Refining a nanobody against a HicB family protein

The target is a HicB family protein from Selenomonas: MKYNYPAILTPGDGGVYVGFPDLPECFTDGDNMDDAIRMANDALSLCLYEREEHKEEIPKATSADNLPIPQGSFIAIIQADTTPVRKLNEKRSVRKNITIPAYLDTLIKEHHLNLSNFVQNALMKKFRMSSVH

The starting nanobody, numbered sequentially along its chain: QVQLQESGGGLVQAGGSLRLSCAASGTLSRIRATGWYRQAPGKEREFVAAIYIYGTTEYADSVKGRFTISRDNAKNTVYLQMNSLKPEDTAVYYCAVELARRGGMSTDTYWGQGTQVTVSS

The predicted pose of the binder on its target:
Amino acid sequence: MKYNYPAILTPGDGGVYVGFPDLPECFTDGDNMDDAIRMANDALSLCLYEREEHKEEIPKATSADNLPIPQGSFIAIIQADTTPVRKLNEKRSVRKNITIPAYLDTLIKEHHLNLSNFVQNALMKKFRMSSVH
Amino acid sequence: QVQLQESGGGLVQAGGSLRLSCAASGTLSRIRATGWYRQAPGKEREFVAAIYIYGTTEYADSVKGRFTISRDNAKNTVYLQMNSLKPEDTAVYYCAVELARRGGMSTDTYWGQGTQVTVSS
């Protein structure tokens, strides 16, 4: 998904600090203004991706007119897109711990079943059959 | 280096109020957030409240509506107003400040020495 959020850019300490008033966990910095804007785009895209994945609230962007800005800081409207981030992560696997009856574990071993592959295929079938309807 | 000095702790009756102060000094560039944590005997340190550099506040559920965090930028001081205190609020309260590191979304956290709050029945 695509988003637009205001960022506050603060020059100092040999670089430019970037923060997002609507997203307290989202911050970064750059070596100069151009770098800071690029870093802001990347950070915003990642932070919003994480909120999407954890089904966390995605707050409405505060209007730039309503932002109190510290002296020496600037506002930039940063566009983010979570789709490229999601595509990069779609191929990773996660570990899940499950409990099964012992007699099924014996059958898995005897037939040399790849349990991870079996579960993955079953889940893909379940959700595709469900989403078609 | 950052140094934090808490004050305002003490003994108070249940239902009473206290105001904690955290005065910060030293190199204070790139502050992301300042907050309060507490640790009761036999428990892990837990989050209480934070104020972020742009004014957004966050509270633990157990203190919402009773505690208010605020900041005086001129004095580099953050306050925690604690109302309707309960015996369960008894703990050592620590001030913490988070400074953003260069080159990513990581922080250095600096802690105060803590101030004791005791709420009697």

All structures and effects on binding here come from modelling and a computed interface score, not from experiment.

The first candidate, with lysine in place of Arg32 and serine in place of Arg101, is far inferior by the score. In the starting binder, Arg32 of CDR1 lies against target Phe27 and hydrogen-bonds to the backbone of target Pro24, while Arg101 of CDR3 only grazes the target. The variant cannot be placed reliably, so losing the Arg32 contacts is only a suspected cause.

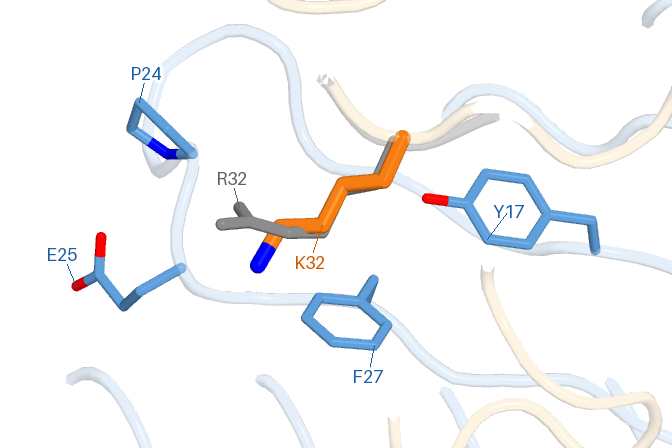
Lysine in place of Arg32, overlaid on the earlier pose, with the old side chain gray, the new orange, and target residues including Pro24 and Phe27 blue. In every panel, a dashed line is a polar contact in that particular model; the discussion ignores those that don't recur across predictions.

Leucine in place of Arg30, histidine in place of Arg32 and valine in place of Thr107 are together predicted to stabilize the complex. Position 30 trades a salt bridge with target Asp29 for packing against target Tyr17. His32 keeps the arginine's contacts and adds a hydrogen bond to that tyrosine, while Val107 in CDR3 stays on target Phe27. Better engagement of these two rings plausibly outweighs the lost charge pair. This becomes the working design.

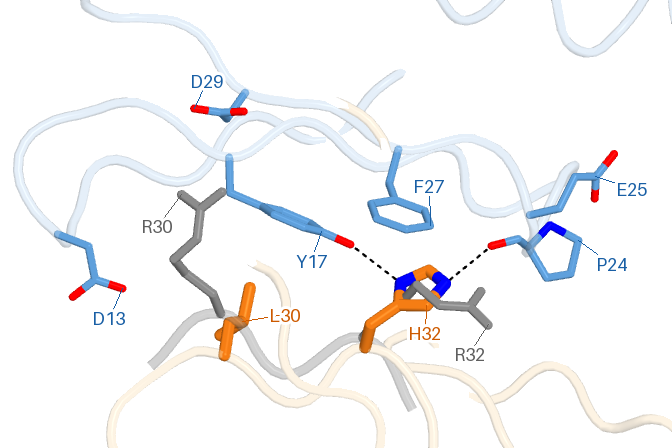
Histidine in place of Arg32 and leucine in place of Arg30, near target Tyr17, Phe27 and Asp29.

In CDR2, leucine in place of Tyr52 with tyrosine in place of Ile53 is inferior by the score. Leu52 still meets target Pro24, but Tyr53 leaves target Tyr17 for Thr10 and Pro70. Binder His32 loses its hydrogen bond to Tyr17 and binder Thr56 loses its contacts, apparently costing more than new hydrogen bonds elsewhere repay.

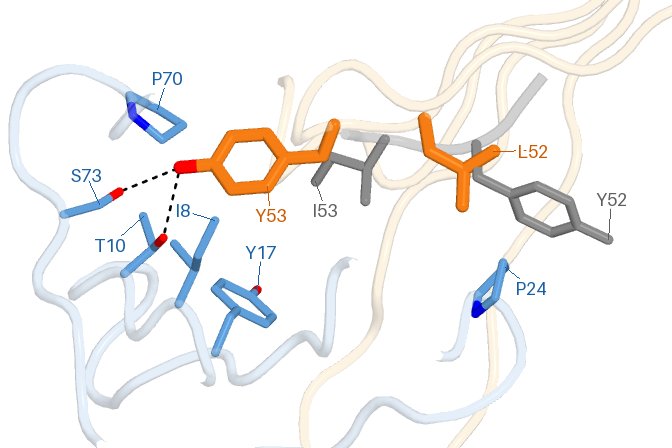
Tyrosine in place of Ile53 and leucine in place of Tyr52, near target Thr10, Tyr17, Pro24 and Pro70.

Lysine in place of Ser29 and leucine in place of Ile31 are predicted to destabilize the complex greatly. Ser29 only brushes target Asp13, Ile31 has no steady partner, and the variant finds no convincing binding mode. The contacts do not explain the loss.

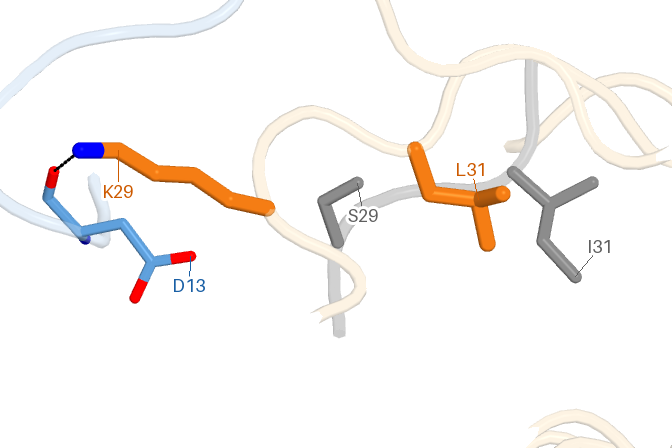
Lysine in place of Ser29 and leucine in place of Ile31, with target Asp13.

A CDR3 candidate with aspartate in place of Ala100 and arginine in place of Gly103 is far inferior by the score. In the working design, Ala100 rests on target Tyr17 and the Gly103 backbone hydrogen-bonds to target Asp29. No dependable structure emerges, but larger, charged side chains may not fit where the loop approaches so closely.

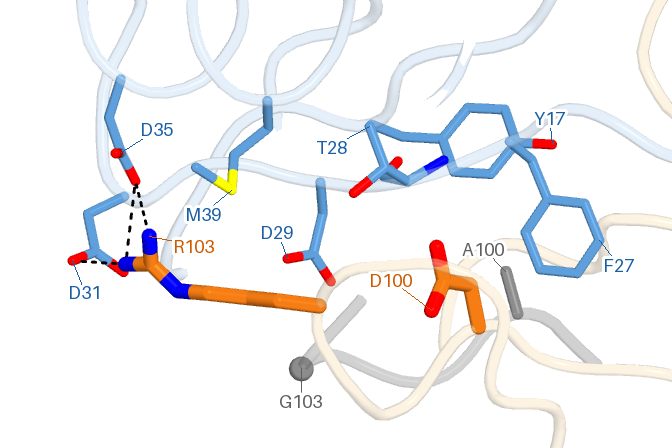
Arginine in place of Gly103 and aspartate in place of Ala100, near target Tyr17, Asp29 and Asp31.

With serine in place of Ala100 and alanine in place of Arg102, the prediction is a strongly destabilized complex. Arg102 forms salt bridges with target Asp29 and Asp31 and hydrogen-bonds to the target backbone. An alanine side chain can do neither, which is the likely problem, although both changes come together and the variant's placement is uncertain.

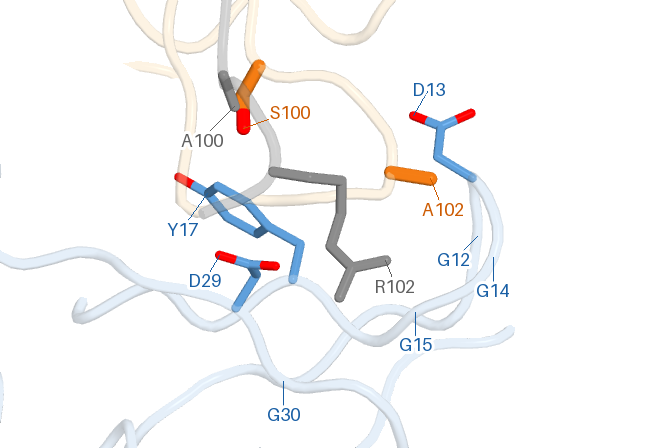
Alanine in place of Arg102 and serine in place of Ala100, overlaid on the earlier pose near target Gly14, Tyr17 and Asp29.

Threonine in place of Ile53, lysine in place of Arg102 and threonine in place of Ser106 leave the score essentially unchanged. Lys102 keeps both salt bridges, suggesting that charge matters more than arginine's backbone hydrogen bonds. Thr53 touches target Thr10 as well as Tyr17, and position 106 stays peripheral. The working design remains as it is.

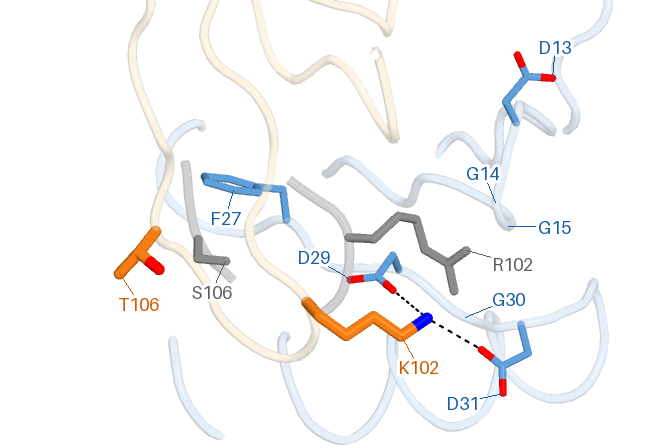
Lysine in place of Arg102 and threonine in place of Ser106, near target Phe27, Asp29 and Asp31.

Leucine in place of Gly103, glutamate in place of Gly104 and alanine in place of Ser106 make a candidate far inferior by the score. Both glycines hydrogen-bond through their backbones to target Asp29. The variant has no trustworthy pose, but side chains could distort this turn, and glutamate would bring negative charge to an acidic patch.

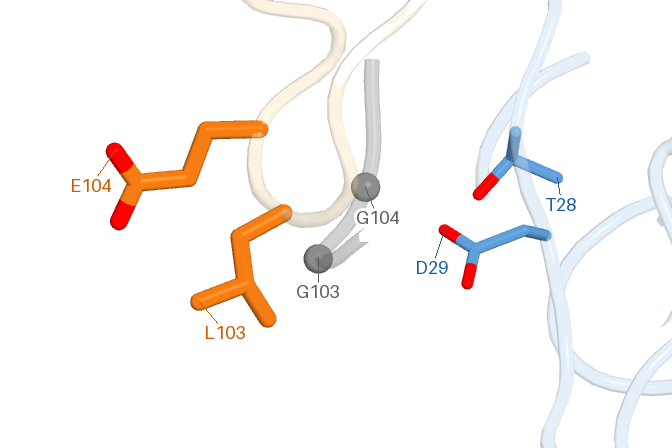
Leucine in place of Gly103 and glutamate in place of Gly104, overlaid on the earlier pose beside target Thr28 and Asp29.

Arginine in place of Tyr52 with phenylalanine in place of Met105 is predicted to destabilize the complex severely. Tyr52 covers target Pro24, and Met105 lies against target Phe27, Thr28 and Cys47. Two packing sites change at once, and without a credible model of the variant neither can be singled out.

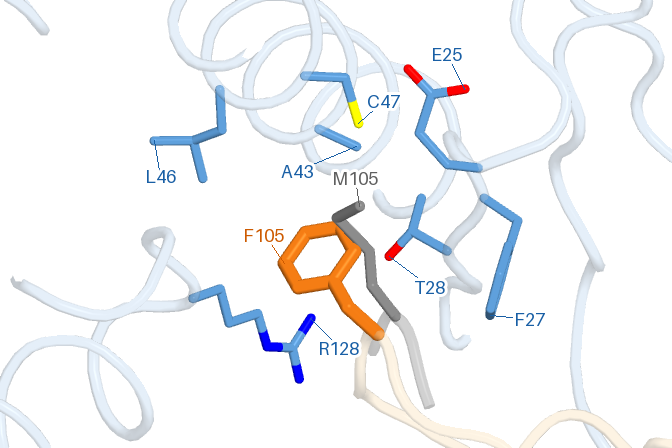
Phenylalanine in place of Met105, near target Phe27, Ala43, Leu46 and Cys47.

Glutamate in place of Tyr52 and proline in place of Gly103 are far inferior by the score. The binding mode is unresolved. Proline lacks an amide hydrogen and restricts the backbone, so it may break the bond to target Asp29, while glutamate seems a poor cover for target Pro24.

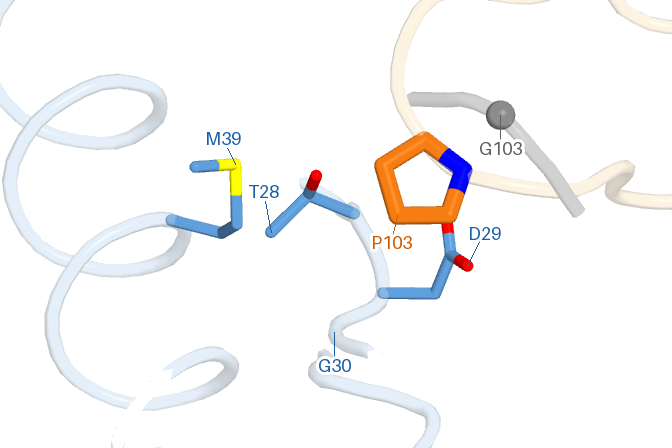
Proline in place of Gly103, overlaid on the earlier pose near target Thr28 and Asp29.

Threonine in place of Ile53 with isoleucine in place of Tyr54 is superior by the score. Thr53 spans target Thr10 and Tyr17, and Ile54 keeps the tyrosine's contacts with target Ile8, Gly19 and Pro21 while releasing Phe20. CDR1 gains packing, although binder Tyr52 leaves target Pro24. Since Thr53 also appears in a neutral candidate, a compact aliphatic residue at 54 may be what helps, though it is not tested alone. Both changes enter the working design.

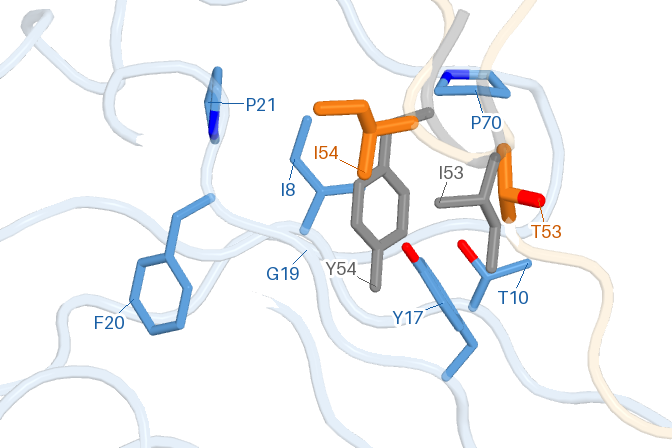
Isoleucine in place of Tyr54 and threonine in place of Ile53, with the old binder overlaid on the new pose near target Ile8, Thr10, Tyr17 and Pro21.

Lysine in place of Arg102 and phenylalanine in place of Met105 are predicted to stabilize the complex. Lys102 preserves the salt bridges to target Asp29 and Asp31. Phe105 keeps target Leu46 and Cys47, adds Ala43, and exchanges packing on Cys26 and Phe27 for a main-chain hydrogen bond with Phe27. The ring apparently suits this hydrophobic patch, hinting that Arg52 or the older background explains its earlier poor showing. Both changes are carried forward.

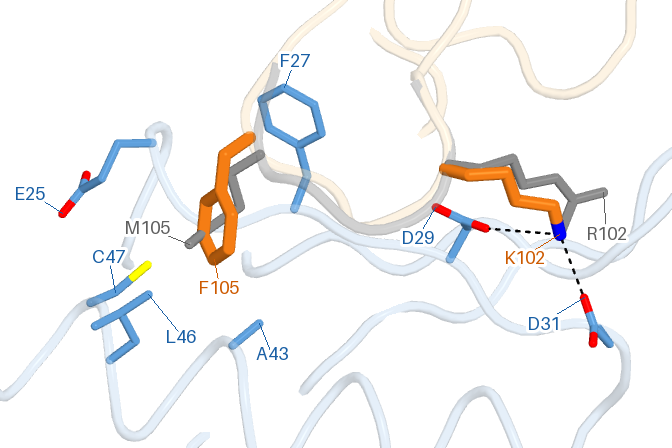
Phenylalanine in place of Met105 and lysine in place of Arg102, near target Phe27, Asp29, Asp31 and Leu46.

Arginine in place of Leu30, methionine in place of Phe105 and threonine in place of Ser106 prove inferior by the score. Arg30 regains the salt bridge to target Asp29 but gives up leucine's contacts with target Gly12, Gly15 and Tyr17. Met105 loses target Ala43 and the main-chain bond, and Thr106 hardly reaches the target. The losses at either 30 or 105 could account for the decline.

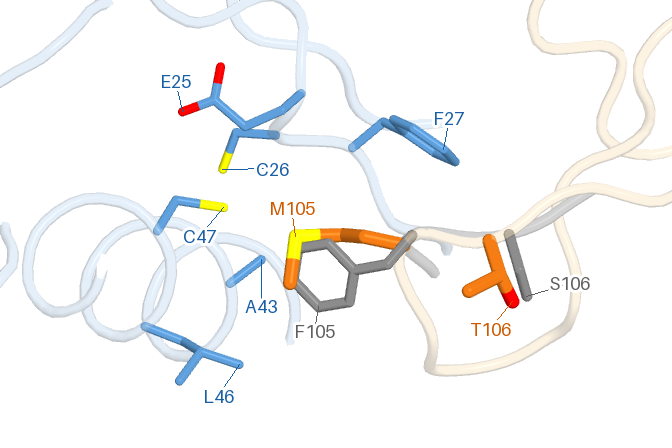
Methionine in place of Phe105 and threonine in place of Ser106, near target Phe27, Ala43 and Cys47.

Leucine in place of Gly104 with threonine in place of Ser106 is predicted to destabilize the complex greatly. Where glycine makes only glancing contact, Leu104 presses against target Thr28, Met39 and Ala43. However, binder Gly103 loses its hydrogen bond to target Asp29, and binder Ala100 leaves target Phe27. Extra bulk beside Phe105 may displace the loop.

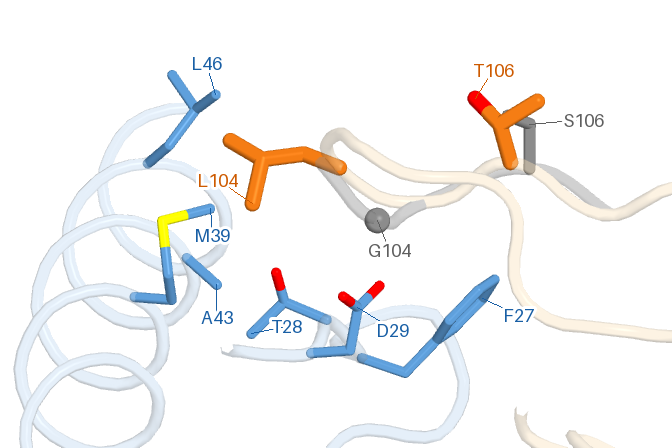
Leucine in place of Gly104 and threonine in place of Ser106, near target Thr28, Met39 and Ala43.

The candidate with methionine in place of Leu30 and tyrosine in place of Ile31 is inferior by the score. Met30 keeps target Gly15 and Asp29 but loses Gly12 and Tyr17, and position 31 remains marginal. This again suggests that leucine's contact with Tyr17 is valuable.

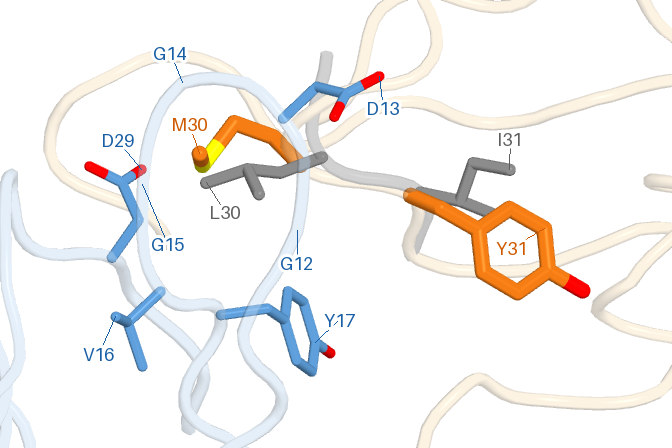
Methionine in place of Leu30 and tyrosine in place of Ile31, near target Gly15, Tyr17 and Asp29.

Lysine in place of Ser29, leucine in place of Gly104 and methionine in place of Phe105 are together predicted to stabilize the complex. Lys29 lies along target Asp13 and Gly14, a loop that serine scarcely reaches. Met105 gives up the main-chain bond but contacts target Phe27, Ala43, Leu46 and Cys47. This time Leu104 only skims the target and the Gly103 hydrogen bond survives, perhaps because flexible methionine accommodates a bulky neighbour. Each change has appeared in an inferior candidate, so context seems to matter. All three are kept.

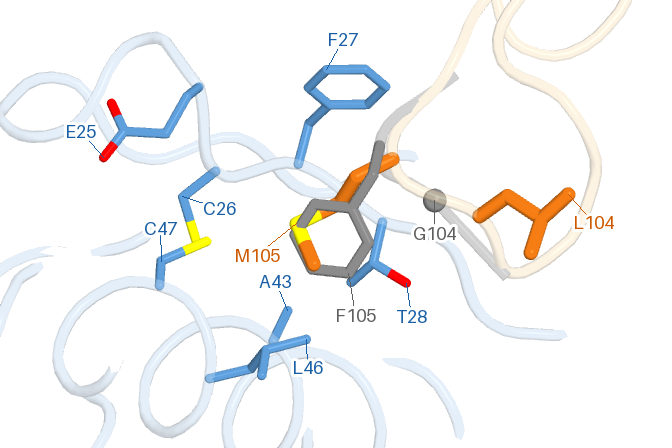
Methionine in place of Phe105 and leucine in place of Gly104, near target Phe27, Ala43, Leu46 and Cys47.

This is the best design overall, far superior to the start by the score and with a confidently modelled interface: QVQLQESGGGLVQAGGSLRLSCAASGTLKLIHATGWYRQAPGKEREFVAAIYTIGTTEYADSVKGRFTISRDNAKNTVYLQMNSLKPEDTAVYYCAVELARKGLMSVDTYWGQGTQVTVSS

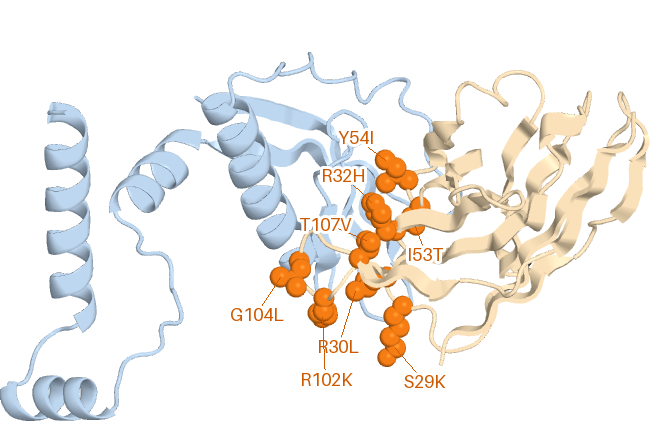
The final complex, with the target pale blue, the binder pale orange and side chains that differ from the start as orange spheres.

The predictions favor a binder that covers target Tyr17 and Phe27, using leucine at 30, a hydrogen-bonding histidine at 32, alanine at 100 and valine at 107. Target Asp29 and Asp31 call for a positive charge at binder position 102, with glycine at 103 offering its backbone to Asp29. Methionine or phenylalanine at 105 suits the target's helical patch of Ala43, Leu46 and Cys47. Compact Thr53 and Ile54 fit the target strands around Thr10 and Ile8, and Lys29 reaches the target's Asp13 loop.

The predictions disfavor removing the charge at 102, replacing Gly103 or Tyr52, making position 100 polar, giving up contact with target Tyr17, and pairing Leu104 with Phe105. Because every candidate combines changes, these preferences are inferences, best applied in the combinations that support them.